# Fitting a minibinder to a DUF1580 protein

The binder covers a helical patch and neighbouring strand residues on a DUF1580 domain-containing protein from Planctomycetaceae. This surface offers a tryptophan, a proline and an alanine for nonpolar packing, beside a positively charged cluster of two arginines and a lysine. All structures and binding outcomes here are computed, not measured.

Target sequence: MSTAENLLDGQLAHVATVALNRTGKKPSPATVWRWCKRGLRGGTIKLQAIYHSGYWQTTPEAFNAFLKAQTEAAKAGNSGDATDESLKAAGLLQ

Starting binder, 65 residues: SNNEVTDEFVDGMVAEMADIAPEVSKDELKKIGLELKAKGLKQYDAFDEMEKKVEALAAKKRAAQ

A model of the two together, with the target as the first chain:
Amino acid sequence: MSTAENLLDGQLAHVATVALNRTGKKPSPATVWRWCKRGLRGGTIKLQAIYHSGYWQTTPEAFNAFLKAQTEAAKAGNSGDATDESLKAAGLLQ
Amino acid sequence: SNNEVTDEFVDGMVAEMADIAPEVSKDELKKIGLELKAKGLKQYDAFDEMEKKVEALAAKKRAAQ
Repeated sequence: MSTAENLLDGQLAHVATVALNRTGKKPSPATVWRWCKRGLRGGTIKLQAIYHSGYWQTTPEAFNAFLKAQTEAAKAGNSGDATDESLKAAGLLQ
Repeated sequence: SNNEVTDEFVDGMVAEMADIAPEVSKDELKKIGLELKAKGLKQYDAFDEMEKKVEALAAKKRAAQ
């Protein structure tokens, strides 16, 4: 399940913390802005997050949905951006 | 709050833009990022402006081959 509604019910944490815990790599602040604001693939894949007090915050469930969306796009041949690195760290791609 | 364009943020933007627009050298990207830092933009506006400038430069390079 992957919706913005889970942000209201889940425990929010800084995106960098959630990503580190899930993938073993801490994203740079600019990468977080790319994930949350611009999105990947021309904005078609965005991390669902809220911006509060100078930090983007998300839940583990929203981050997993973000990774799943990237994996589905990669299976369809829509690879690009820096996303493949995060998916490999999470074990979703080789 | 951590909304300032720092040198770390500039380097992160350079890395992200190098992936998006490989036609633009990292030196050119760094110059653009430092200009945005010098303007005093916050991260939200700086990231948008970085992307616009980089894409315009990449389009010029593609046209010139």

The binder uses helices 1 and 3 to surround the target's W33, R34, K37 and R38. Every mutation is in the binder, and each mutant is built on and compared with the working design, the best one so far.

## V24A and L29I

V24, in a loop, and L29, in helix 2, make no lasting contact with the target. Are V24A and L29I tolerated without loss of affinity?

Prediction: Yes, and computed affinity even improves, so both enter the working design. Neither new residue settles against the target, which leaves the gain unexplained by contacts.

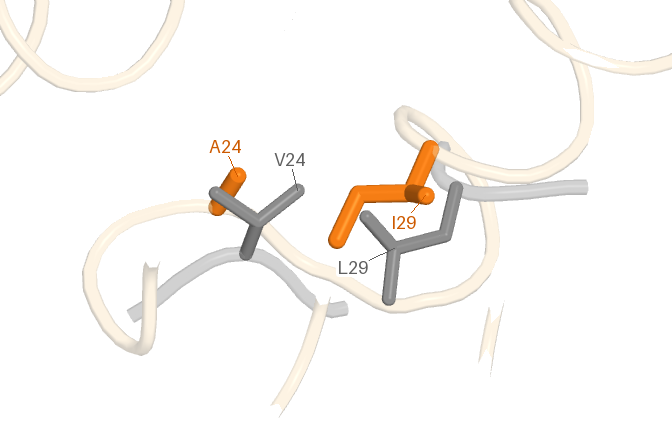
V24A and L29I, with old side chains gray and new ones orange; target residues, blue in other close-ups, are too distant to appear. Throughout, dashed lines are the polar contacts of just the one model drawn; a bond that most other predictions lack is treated as absent in the text.

## E16K and Y44W

E16, in helix 1, rests against the target's A30, T31 and R34, hydrogen-bonding to T31 and forming a salt bridge with R34. Y44, in helix 3, lies against target W33. Do E16K and Y44W strengthen or weaken the complex?

Prediction: They greatly weaken the modelled complex, and no reliable pose emerges. Lysine may repel target R34, though the bulkier tryptophan could also contribute.

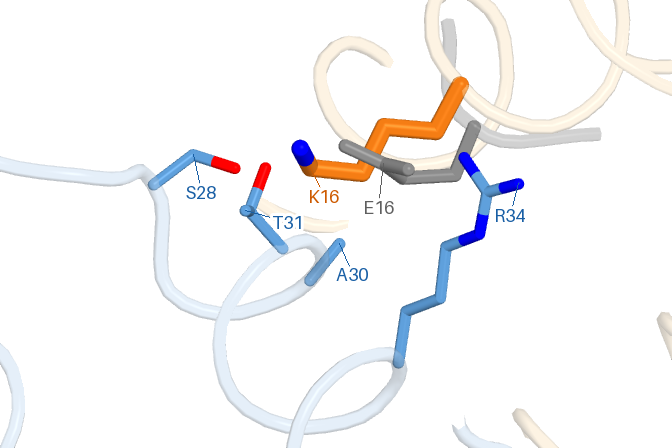
E16K overlaid on the earlier pose, with target A30, T31 and R34.

## E16Y and Y44E

E16 pairs with target R34, and Y44 touches target W33. Is the E16Y, Y44E mutant a gain or a loss for binding?

Prediction: Seemingly a large loss, with the binder's placement uncertain. An acid at position 44 probably cannot replace the one removed from helix 1.

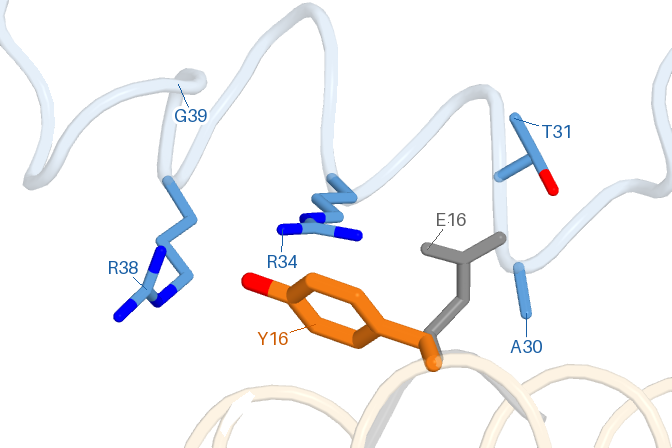
E16Y overlaid on the earlier pose, with target T31, R34 and R38.

## M13T and D48M

M13, in helix 1, grazes target A30, while D48, in helix 3, forms a salt bridge with target K37. How do M13T and D48M affect binding?

Prediction: Negatively, and the computed drop is large. No dependable pose remains. Methionine cannot keep the salt bridge, and threonine may unsettle helix 1.

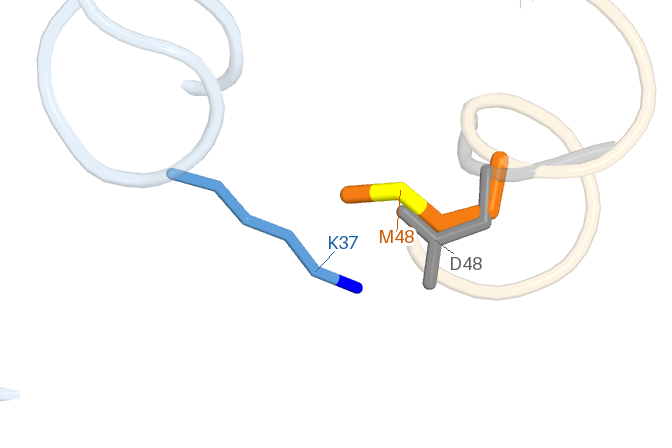
D48M overlaid on the earlier pose, with target K37.

## Y44F and E55K

In helix 3, Y44 meets target W33 and E55 brushes target R38. Are Y44F and E55K tolerated without loss of affinity?

Prediction: No, expected affinity falls sharply, and the contacts become uncertain. A lysine near target R38 may be repelled, but the missing tyrosine hydroxyl could matter too.

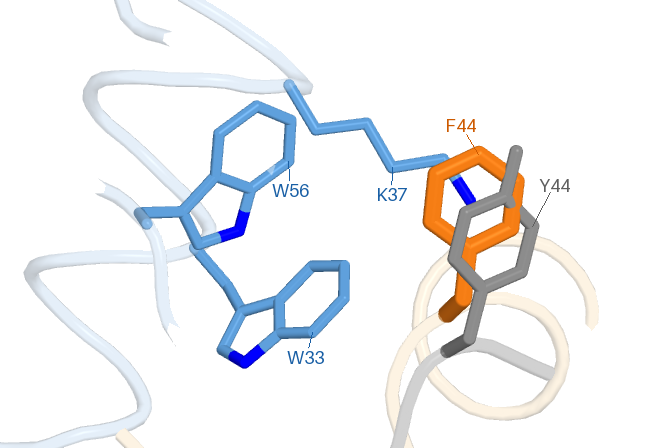
Y44F with target W33, K37 and W56.

## Y44Q and E51D

Y44 leans on target W33, and E51, also in helix 3, lies against target R38 in a salt bridge. Do Y44Q and E51D strengthen or weaken the complex?

Prediction: They strengthen the modelled complex, and both are kept. Q44 still touches target W33, so that contact needs no aromatic ring. D51 retains the packing and salt bridge with target R38, perhaps with less flexibility to lose on binding, though either mutation could account for the gain.

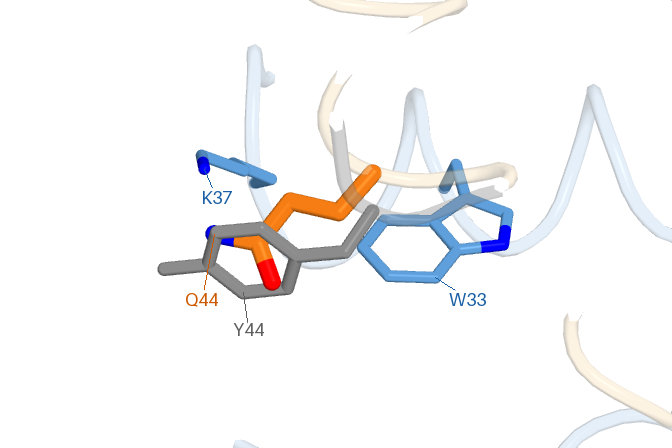
Y44Q with target W33 and K37.

## N3E and D45K

N3, in the opening loop, hydrogen-bonds to target Y51, while D45, in helix 3, has no regular target partner. Is the N3E, D45K mutant a gain or a loss?

Prediction: Seemingly a gain, and both join the working design. E3 keeps the hydrogen bond and adds contact with target G54, K45 finds no steady partner, and E16 loses its packing against target A30. Glutamate's longer reach may help, but its effect cannot be separated from that of D45K.

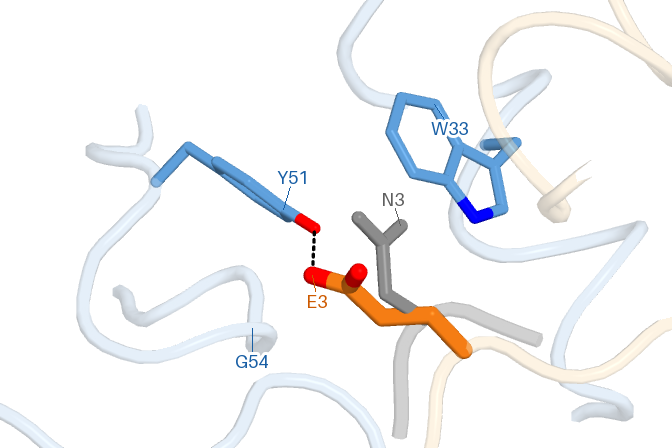
N3E with target W33, Y51 and G54.

## F9I and G12A

In helix 1, F9 covers target P29, A30 and W33, and G12 skims target S28 and A30. What is the effect of F9I and G12A on binding?

Prediction: Negative, by a wide computed margin, with no trustworthy pose. Isoleucine offers less surface than phenylalanine, and alanine adds a methyl group where space may be tight; this mutant alone cannot separate the two.

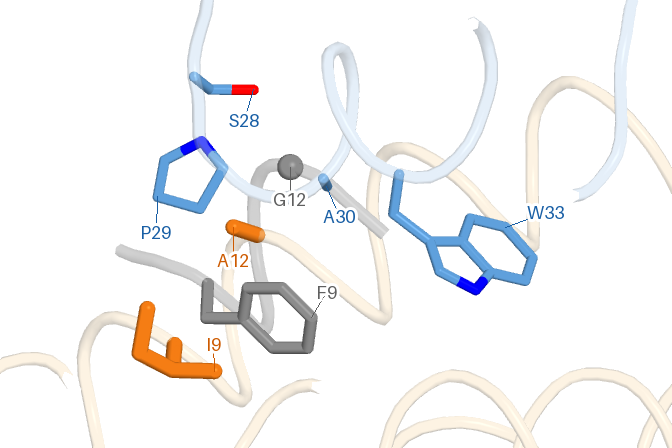
F9I and G12A with target S28, P29, A30 and W33.

## E16Q and Q43V

E16 engages target T31 and R34. Q43, in helix 3, touches and hydrogen-bonds to target W33. Are E16Q and Q43V tolerated without loss of affinity?

Prediction: No, much of the predicted affinity is lost, and the pose is unresolved. Glutamine lacks the charge for a salt bridge and valine's side chain cannot hydrogen-bond, so both may contribute.

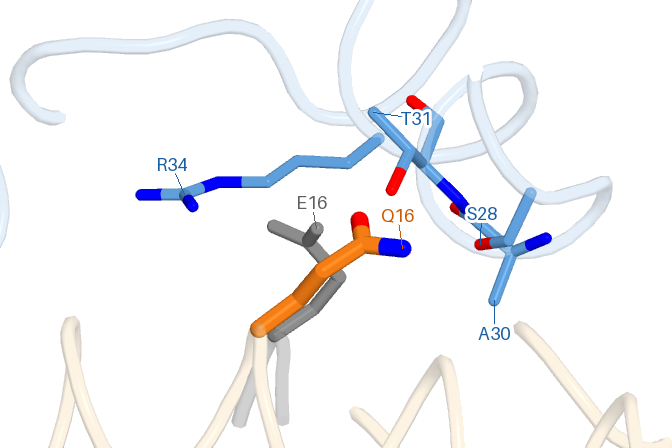
E16Q overlaid on the earlier pose, with target A30, T31 and R34.

## E3D and D48W

E3 reaches target Y51 and G54, and D48 pairs with target K37. Do E3D and D48W strengthen or weaken the complex?

Prediction: They weaken the modelled complex severely, leaving no clear arrangement. Tryptophan trades a charge pair for bulk, and aspartate may fall short of target Y51.

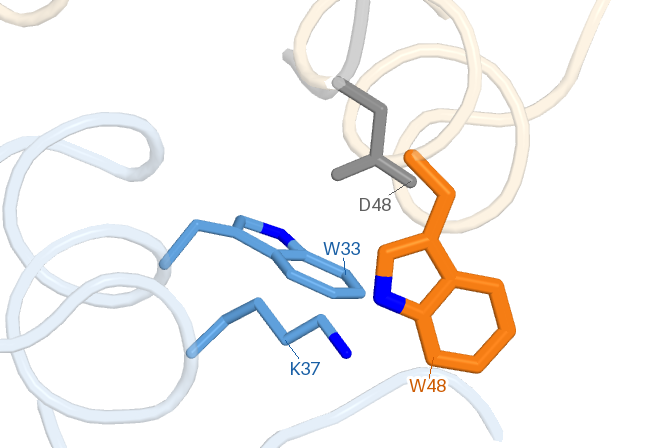
D48W with target W33 and K37.

## E16T and F47W

E16 bridges to target R34, while F47, in helix 3, sits against target W33 and R34. Is the E16T, F47W mutant a gain or a loss?

Prediction: Seemingly a heavy loss, without a settled pose. Threonine is short and uncharged, and the larger ring may not fit where phenylalanine does.

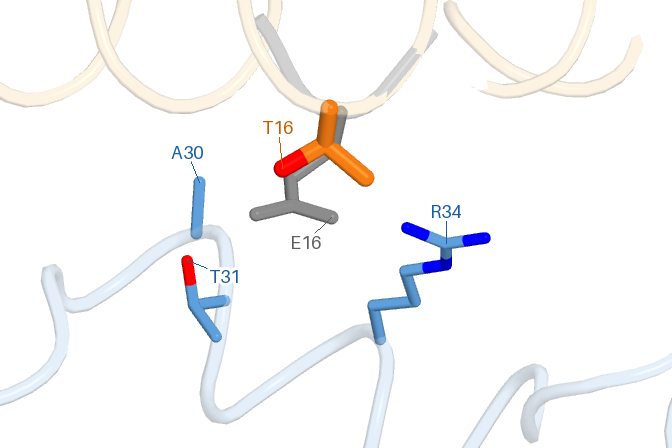
E16T overlaid on the earlier pose, with target A30, T31 and R34.

## I20L and D51A

I20, in helix 1, nestles against target R34 and R38, and D51 pairs with that same R38. How do I20L and D51A affect binding?

Prediction: Negatively, with a steep computed decline and no reliable contacts. Losing the salt bridge is a plausible cause, although leucine's different branching may also disturb packing.

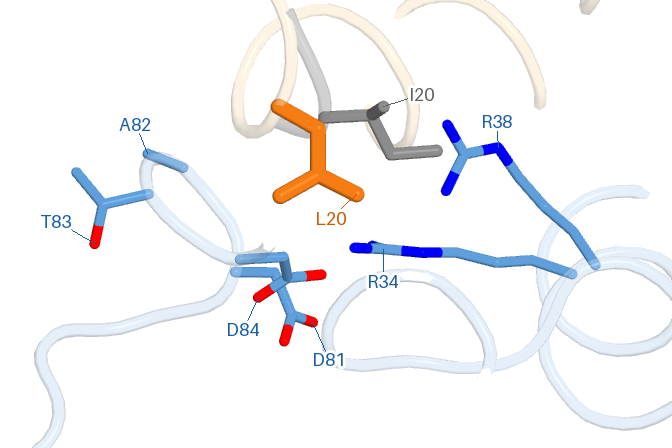
I20L overlaid on the earlier pose, with target R34, R38 and D81.

## I20H and D51Y

I20 supplies a nonpolar surface for target R34 and R38, while D51 offsets the latter's charge. Are I20H and D51Y tolerated without loss of affinity?

Prediction: No, modelled affinity drops substantially, and placement is doubtful. The acid at position 51 is again missing, and polar histidine may pack poorly along the arginines.

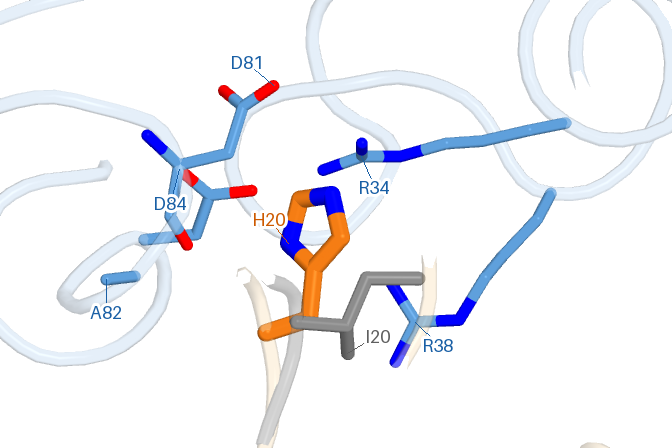
I20H overlaid on the earlier pose, with target R34, R38 and D81.

## D19E and Q43H

D19, in helix 1, forms a salt bridge with target R34, and Q43 hydrogen-bonds to target W33. Do D19E and Q43H strengthen or weaken the complex?

Prediction: They weaken it greatly in the computation, which finds no convincing pose. The negative charge survives, so glutamate's extra length or histidine's shape may be responsible.

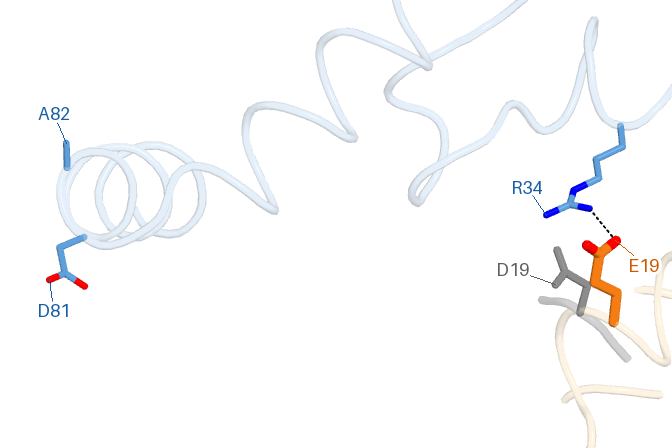
D19E with target R34, D81 and A82.

## E16H and Q44M

E16 holds target T31 and R34, and Q44 touches target W33. Is the E16H, Q44M mutant a gain or a loss?

Prediction: Seemingly a major loss, with the interface left undefined. This fits a need for an acid at position 16, though methionine's share is unknown.

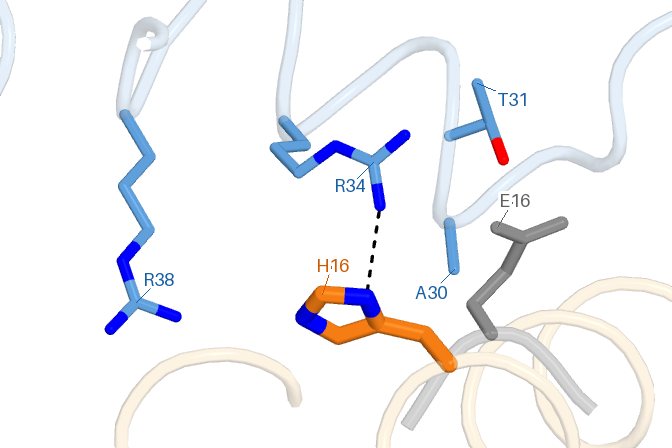
E16H with target A30, T31, R34 and R38.

## E3W and E16I

E3 hydrogen-bonds to target Y51, and E16 makes polar links to target T31 and R34. What is the effect of E3W and E16I?

Prediction: Negative, with far poorer expected binding and no firm pose. Replacing two acids with hydrophobic residues probably sacrifices polar contacts and attraction to the basic patch.

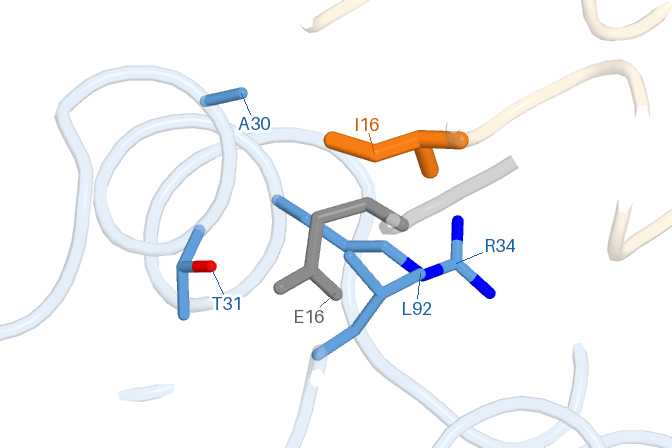
E16I with target A30, T31, R34 and L92.

## D19H

D19 shares target R34 with the binder's E16. Is D19H tolerated without loss of affinity?

Prediction: No, predicted affinity falls a long way, and the binder cannot be placed reliably. This lone mutation isolates position 19, suggesting that the second salt bridge to target R34 matters or that a ring fits badly here.

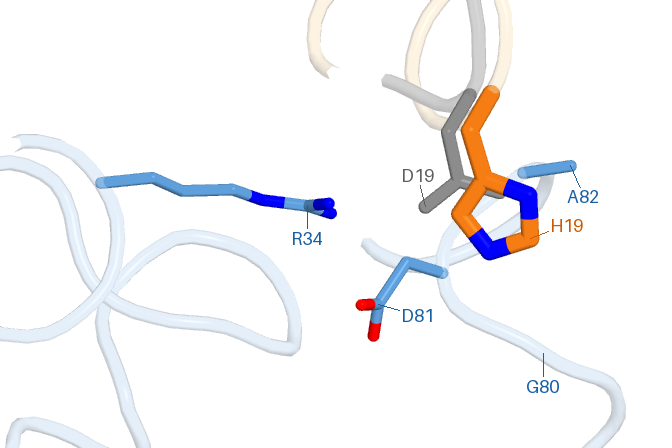
D19H overlaid on the earlier pose, with target R34, G80 and D81.

## S1V

S1 begins the opening loop and has no persistent target contact. Does S1V strengthen or weaken the complex?

Prediction: It weakens the modelled complex drastically, and the pose becomes uncertain. The contacts do not explain this result.

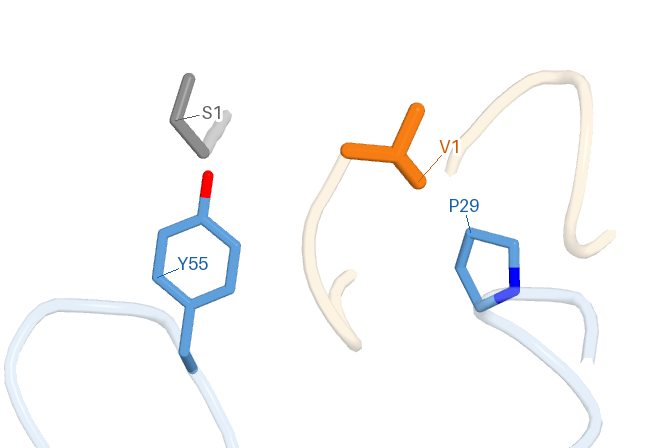
S1V overlaid on the earlier pose, with target P29 and Y55.

## F9I

F9 spans target P29, A30 and W33. Is F9I, with G12 left in place, a gain or a loss?

Prediction: Seemingly a gain, and it is carried forward. I9 touches only target P29. E16 regains target A30, and Q44 leaves target W33 to pack against target Y51 and hydrogen-bond to target W56. The hydrogen bonds from E3 to target Y51 and from Q43 to target W33 disappear.

The smaller side chain may let the binder settle differently. Since the same mutation fares so poorly alongside G12A, the comparison points to that alanine as the problem, perhaps through crowding near target S28 and A30.

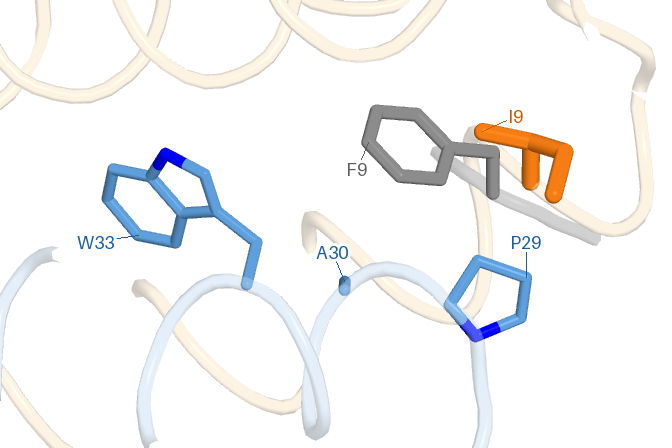
F9I with target P29, A30 and W33.

## The resulting design

The best design overall is the F9I mutant, which also carries N3E, V24A, L29I, Y44Q, D45K and E51D. It is predicted to bind far better than the starting binder, with a confidently modelled interface.

Final sequence: SNEEVTDEIVDGMVAEMADIAPEASKDEIKKIGLELKAKGLKQQKAFDEMDKKVEALAAKKRAAQ

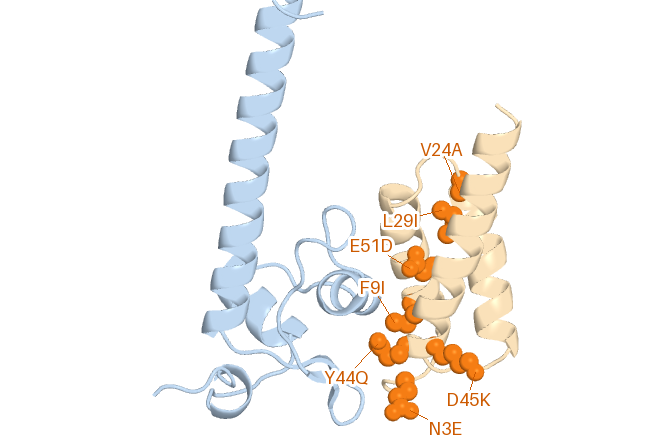
The whole final complex, with the target pale blue, the binder pale orange and side chains that differ from the start as orange spheres.

## What this target wants from a binder

The predictions favor acids facing the target's basic cluster: E16 and D19 for target R34, D48 for target K37, and D51 for target R38. In the final model, E16 also hydrogen-bonds to target T31, and D48 to target W33. Only D19 is tested alone, so support for the other acids comes from paired mutations.

Around these charges, the predictions favor nonpolar packing: I9 on target P29, I20 along target R34 and R38, and F47 over target P29, A30 and W33. Glutamine suits position 44, where it reaches target Y51 and W56.

They argue against neutralizing or reversing the interface acids, enlarging G12 alongside I9 and, less certainly, adding bulk at positions 47 and 48. They also favor keeping serine over valine at position 1, even though it has no steady contact with the target.